Researcher: The target is a copper amine oxidase N-terminal domain-containing protein: MKTKFAFLVCMIFMFVFSSTSNAATSVRVVVSGKDVTEQYKPLMVKGVVFVPADAFNATPDLKFGFAPGTIDKLIIYESNEKTVYFTVGNSKVNFDDTTIKAKNPPFIKNKITYVPLRLVAQTFDCVVNWDQKTKTVHIKRK

The starting minibinder is: MLSKEELREKIEKLKPKLKTSKQRRKFIKVMRKYMRKQGASIVDRGFLHAAITSKDDPEKQKKYIDEFVKVLKKNPEIRKKFLELAKKYGV

Where do they meet?

Modeller: On the target's strands and adjoining loops. Binder helix 2 faces acidic Glu78, Asp96 and Asp97, helix 3 covers Ala67, Leu74, Ile76 and Tyr85, and helix 4 reaches Ile71. All structures and outcomes here are computed, with binding judged by a prediction model's interface score. Only a superior variant replaces the parent; otherwise its changes are dropped.

Researcher: What does p.Ile42Val + p.Phe47Ser do?

Modeller: It is inferior by the score. Binder position 42 retreats from a broad strand patch to target Ile76 alone, and Ser47 loses target Ala67 and Leu74. Less nonpolar burial is the likely cost.

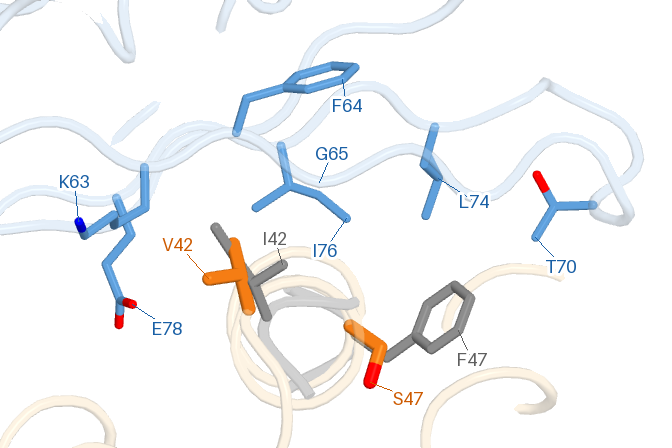
Changes p.Ile42Val + p.Phe47Ser near target Leu74 and Ile76, with old side chains gray, new ones orange and target residues blue. These views use one predicted model apiece and draw its polar contacts as dashes; some don't hold up in repeat predictions, and the text doesn't count them.

Researcher: And p.Arg32Thr + p.Thr53Arg + p.Lys60Tyr?

Modeller: Inferior too. Binder Arg32 had a salt bridge to target Glu78 and hydrogen bonds to Ser79, Asn80 and Thr83, which short threonine cannot keep. Arg53's new bridge to target Asp96 apparently fails to compensate.

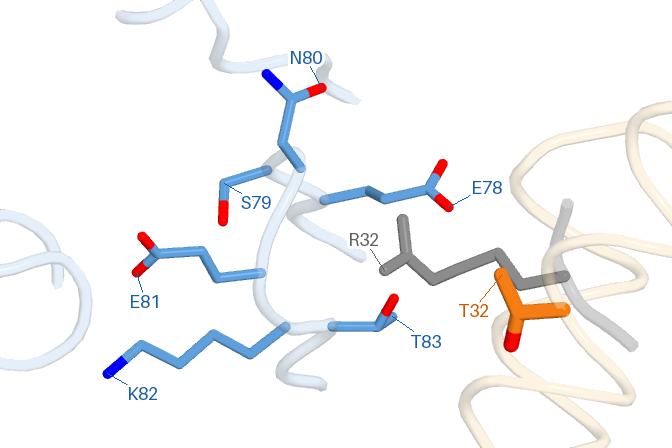
Change p.Arg32Thr beside target Glu78 through Thr83.

Researcher: How about p.Arg25Leu + p.Arg45Ile + p.Lys60Arg?

Modeller: The score rates it far inferior, with no reliable placement of the binder. Arg25 and Arg45 had paired with target Asp96 and Glu78, so removing both charges is a plausible cause.

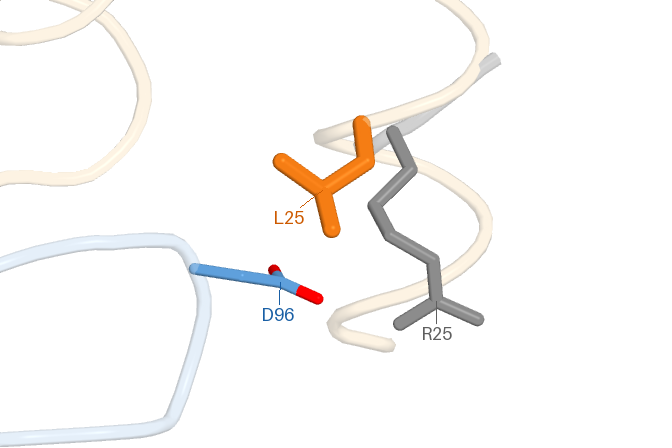
Change p.Arg25Leu near target Asp96, overlaid on the parent's pose.

Researcher: What comes of p.Ser21Asn + p.Ala50Val + p.Glu67Arg?

Modeller: It scores level with the parent. Binder Asn21 still hydrogen-bonds to target Asp96, Val50 meets target Tyr85 as alanine did, and position 67 stays peripheral.

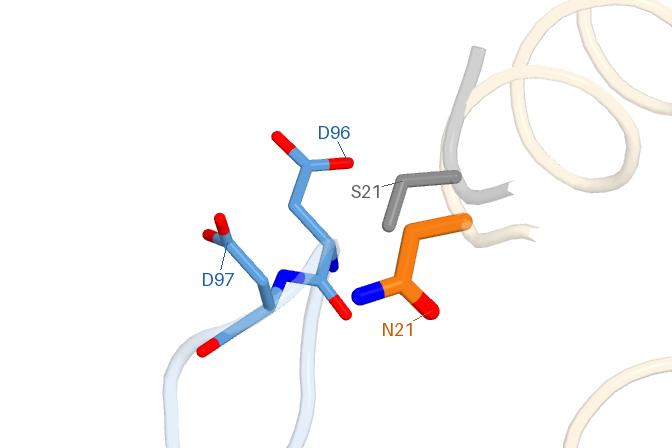
Change p.Ser21Asn beside target Asp96 and Asp97.

Researcher: And p.Lys60Asp + p.Lys63Arg, in helix 4?

Modeller: Far inferior, and the pose becomes uncertain. Binder Lys60 lay near target Asp72, which might repel an aspartate, while arginine may fit poorly where binder Lys63 touched target Ile71.

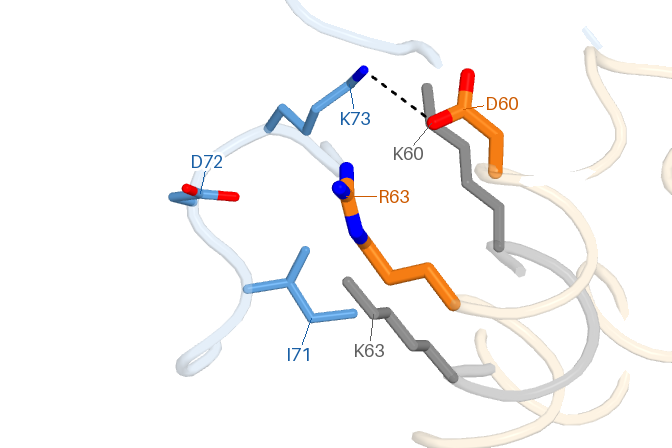
Changes p.Lys60Asp + p.Lys63Arg near target Ile71 and Asp72.

Researcher: How does p.Arg24His + p.Arg45Met fare?

Modeller: By the score, it is inferior. Binder Met45 still lies against target Glu78 but offers no charge, and His24 gives up salt bridges to target Asp96 and Asp97. Either loss could matter.

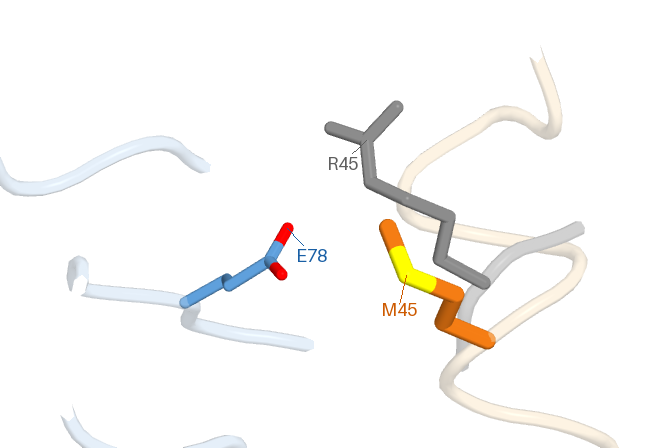
Change p.Arg45Met beside target Glu78.

Researcher: What about p.Ser21Lys + p.Phe47Tyr + p.Lys63Ala?

Modeller: This one is superior and becomes the parent. Binder Lys21 trades serine's hydrogen bonds for a positive side chain against target Asp96 and Asp97. Tyr47 keeps the ring contacts. Ala63 still touches target Ile71, while binder Glu59 and Lys60 gain contacts with that loop, perhaps because alanine leaves room. No single change can be credited.

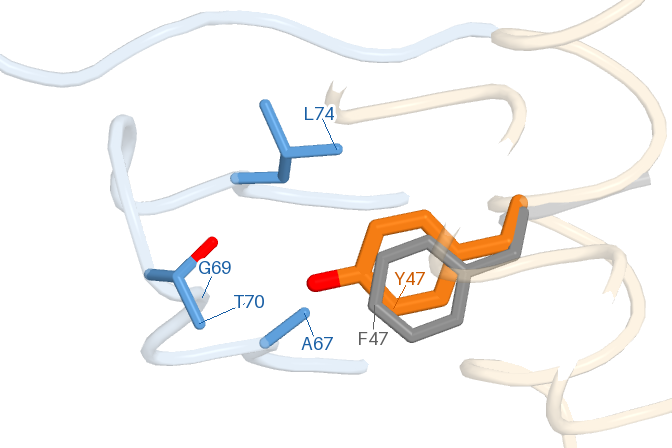
Change p.Phe47Tyr near target Ala67, Thr70 and Leu74.

Researcher: And p.Arg32Lys + p.Ala63Lys?

Modeller: It comes out far inferior. Binder Lys32 bonds to target Thr83 but loses arginine's hold on Glu78 and the following loop. With lysine back at 63, binder Glu59 leaves target Ile71, possibly through crowding.

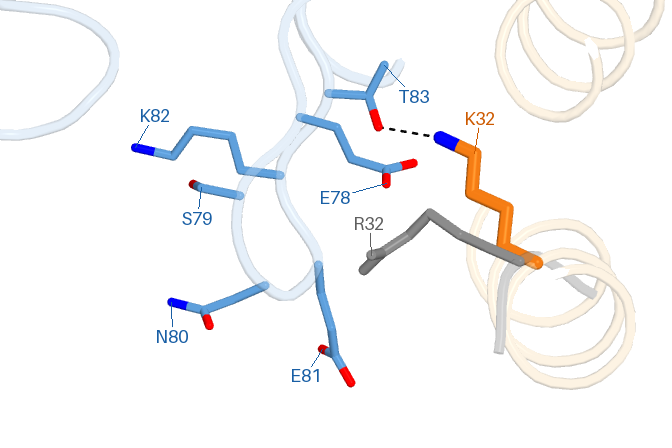
Change p.Arg32Lys beside target Glu78 through Thr83.

Researcher: Where does p.Arg24Met + p.Val43Ile + p.Glu67Val land?

Modeller: About even with the parent. Binder Met24 replaces a salt bridge with simple contact at target Asp96 and Asp97, suggesting that bridge is dispensable. Ile43 keeps target Ala67 and exchanges Ile76 for Phe66.

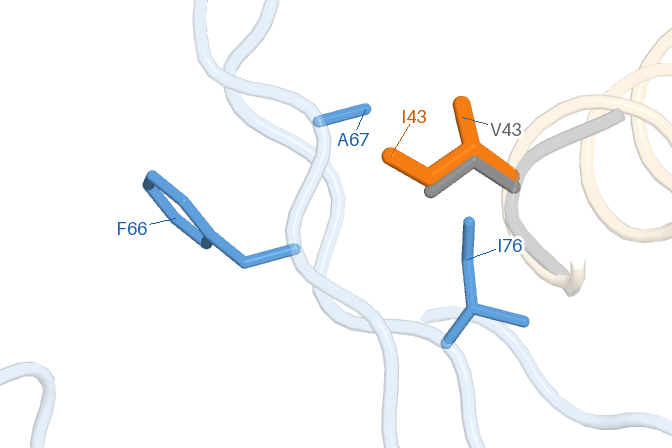
Change p.Val43Ile near target Phe66, Ala67 and Ile76.

Researcher: What of p.Arg25Phe + p.Tyr47Phe + p.Lys55Gln?

Modeller: The score marks it inferior. Binder Phe25 rests against target Phe95 but cannot form arginine's bridge to Asp96, and Arg24 loses its bridge to target Asp97. Phe47 retains tyrosine's contacts, so weaker charge pairing seems the likelier cause.

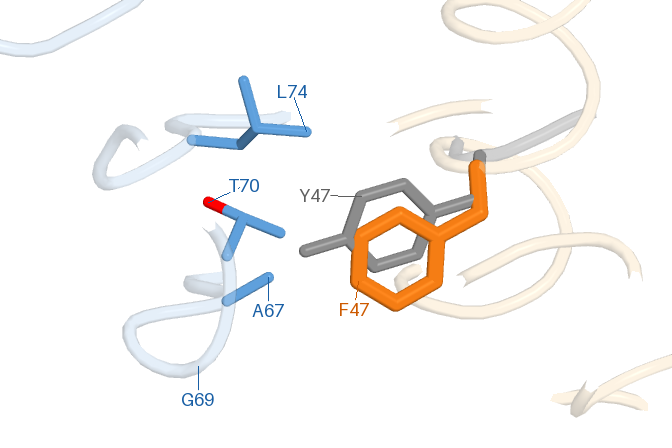
Change p.Tyr47Phe near target Ala67, Thr70 and Leu74.

Researcher: And p.Arg24His + p.Ile42Asn?

Modeller: Far inferior. Binder Ile42 covered target Lys63, Phe64, Gly65, Ile76 and Glu78, whereas polar asparagine keeps only Glu78. That probably matters most, though His24 also loses the bridge to target Asp97.

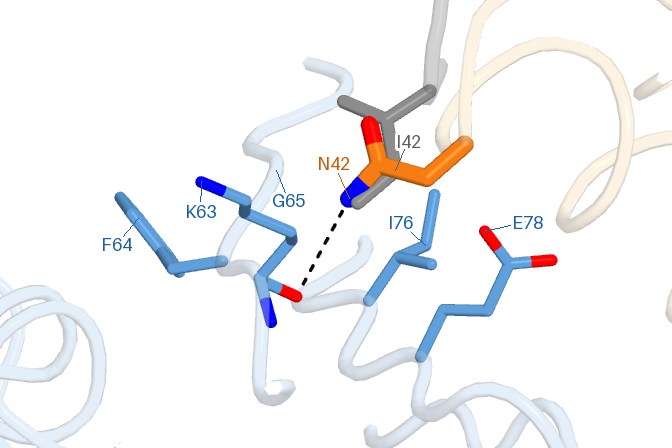
Change p.Ile42Asn near target Lys63 through Gly65, Ile76 and Glu78.

Researcher: How is p.Arg32Leu + p.Glu59Asp + p.Ala63Ile?

Modeller: It too is far inferior by the score. Binder Leu32 cannot supply arginine's polar bonds around target Glu78. Shorter Asp59 no longer reaches target Ile71, although bulkier Ile63 still does.

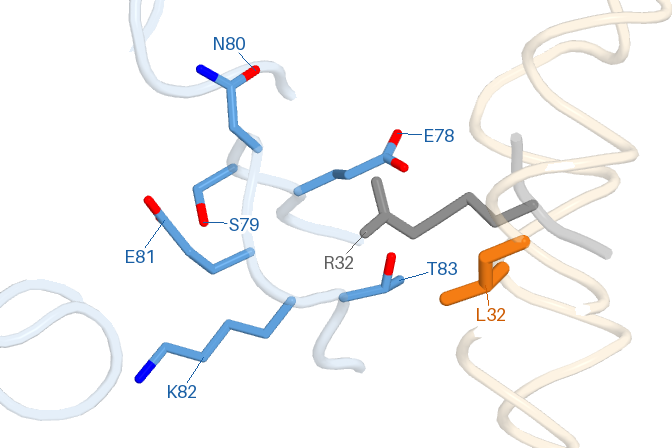
Change p.Arg32Leu beside target Glu78 through Thr83.

Researcher: What happens with p.Arg24Gln + p.Arg36His + p.Lys55Met?

Modeller: The score is essentially unchanged. Binder positions 24 and 36 lose their bridges to target Asp97 and Glu78. Neighbours may cover for them, since binder Arg25 picks up Asp97, and Arg32 and Arg45 still serve Glu78.

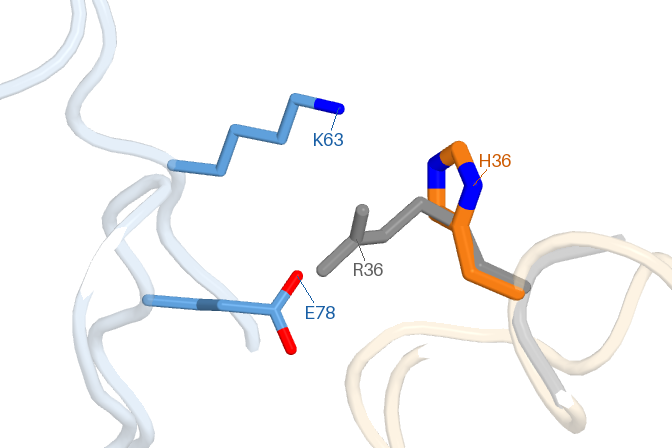
Change p.Arg36His near target Lys63 and Glu78.

Researcher: And p.Arg25Phe + p.Tyr64Pro?

Modeller: That is far inferior, with no dependable pose. Binder Tyr64 hydrogen-bonded to target Asp72 and leaned on Leu74 and Tyr85. Proline removes the aromatic ring and may disrupt helix 4, while Phe25 again lacks arginine's charge.

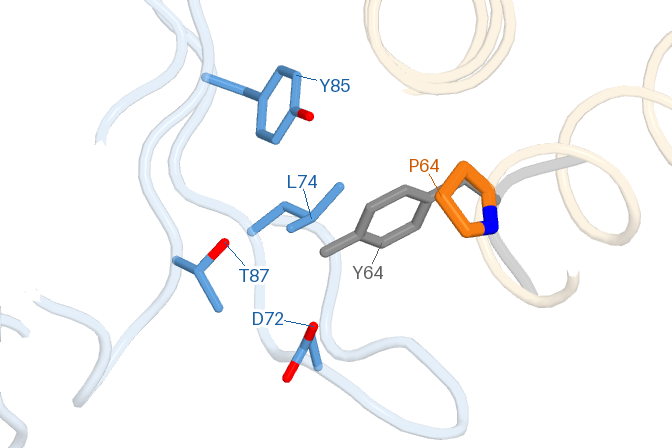
Change p.Tyr64Pro near target Asp72, Leu74 and Tyr85, overlaid on the parent's pose.

Researcher: What about p.Lys21Leu + p.Arg45Glu + p.Glu67Gln?

Modeller: By the score, far inferior. Binder Glu45 puts a negative charge beside target Glu78, presumably turning attraction into repulsion. Leu21 also removes a positive charge near target Asp96 and Asp97.

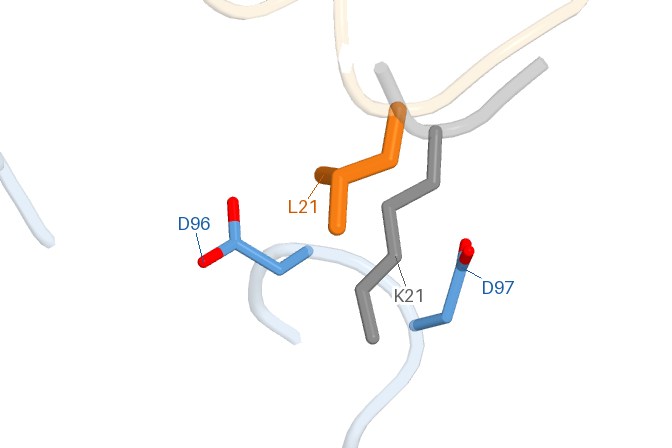
Change p.Lys21Leu beside target Asp96 and Asp97.

Researcher: How does p.Arg32Lys + p.His49Tyr compare?

Modeller: It is superior, so both changes enter the parent. Binder Lys32 loses arginine's salt bridge but touches target Glu78 and hydrogen-bonds to Ser79 and Thr83. Tyr49 keeps histidine's contacts with target Thr83 and Tyr85, and binder Ser54 and Asp56 gain hydrogen bonds to Tyr85. Lys32 appeared earlier in a far inferior variant, so its accompanying changes seem to matter.

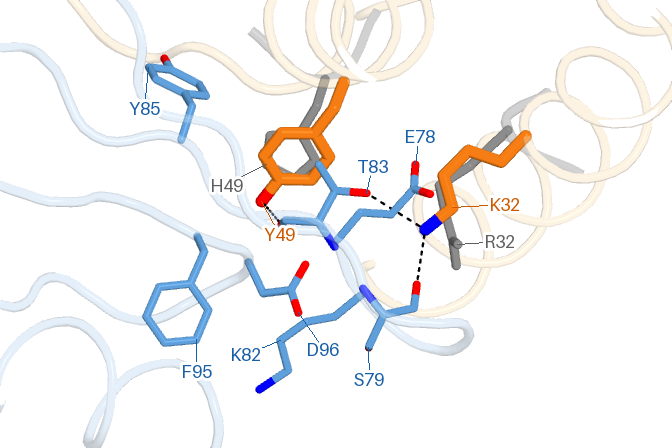
Changes p.Arg32Lys + p.His49Tyr near target Glu78, Thr83 and Tyr85.

Researcher: And p.Arg36Ile + p.Ile42Val + p.Asp57Ser?

Modeller: Comparable to the parent. The binder again tolerates losing Arg36's bridge to target Glu78. Val42 keeps most of isoleucine's strand patch this time, and position 57 has no lasting target contact either way.

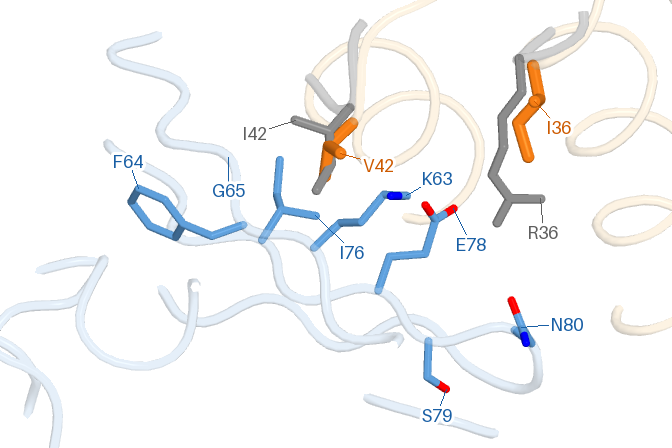
Changes p.Ile42Val + p.Arg36Ile near target Gly65, Ile76 and Glu78.

Researcher: What does p.Ile42Val + p.Ile52Leu give?

Modeller: Another near tie. Binder Val42 holds target Lys63 through Gly65 and Ile76, while position 52 stays off the interface. This hints that Ser47 was the costlier change when paired with Val42, although the parent differed then.

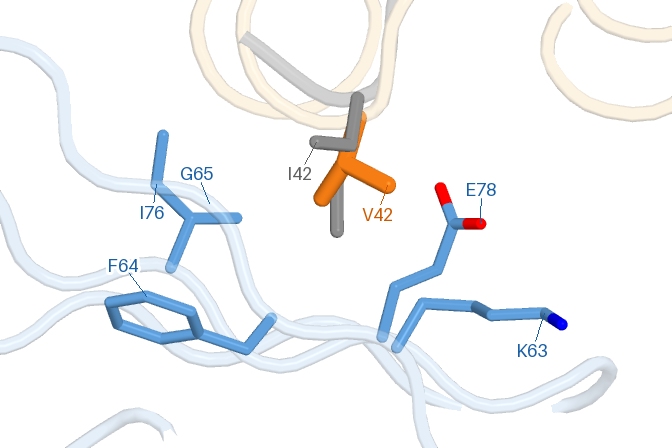
Change p.Ile42Val near target Lys63 through Gly65 and Ile76.

Researcher: And p.Lys21Ser + p.Tyr49His?

Modeller: The score finds it far inferior. Binder Ser21 hydrogen-bonds to target Asp97 instead of touching Asp96. His49 keeps tyrosine's contacts, yet binder Ser54 and Asp56 lose their bonds to target Tyr85. Tyr49 may support that network indirectly, but the two reversions cannot be separated.

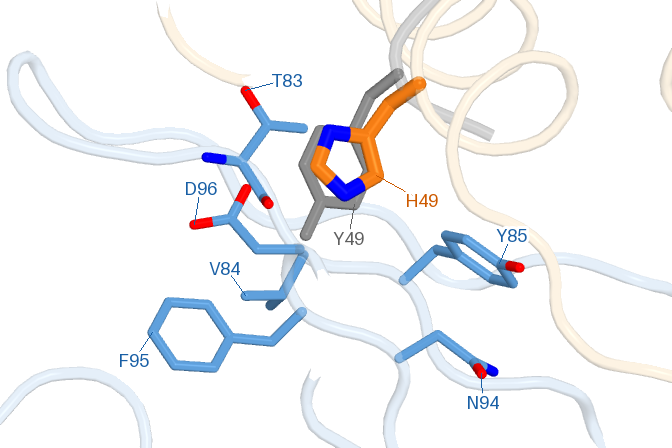
Change p.Tyr49His near target Thr83, Tyr85 and Phe95.

Researcher: Which design is best overall?

Modeller: The one carrying p.Ser21Lys + p.Arg32Lys + p.Phe47Tyr + p.His49Tyr + p.Lys63Ala. It is far superior to the start by the score, with a confidently predicted interface.

Its sequence is: MLSKEELREKIEKLKPKLKTKKQRRKFIKVMKKYMRKQGASIVDRGYLYAAITSKDDPEKQKAYIDEFVKVLKKNPEIRKKFLELAKKYGV

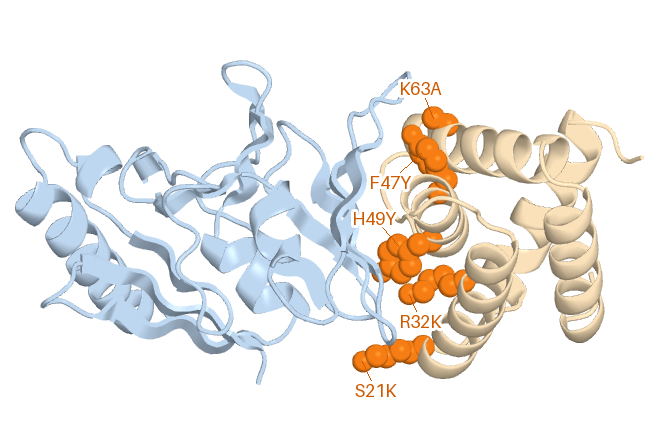
The final complex, with the target pale blue, the binder pale orange and side chains changed from the start as orange spheres.

Researcher: What does this target want from a binder?

Modeller: The predictions favor positive and polar groups around a nonpolar centre, though every variant combines changes, so individual roles are inferred. Binder Lys21 and Arg25 suit target Asp96, while Arg45 and a long, basic residue at 32 suit the Glu78 region. Binder positions 24 and 36 can give up their charges.

Over the strands, the favored binder has isoleucine or valine at 42, an aromatic ring at 47, and tyrosines at 49 and 64 against target Tyr85. Small Ala63 suits target Ile71, with binder Lys60 beside target Asp72.

The predictions argue against acidic residues at binder positions 45 and 60, uncharged ones at 25, 32 and 45, small polar ones at 42 and 47, and proline in helix 4.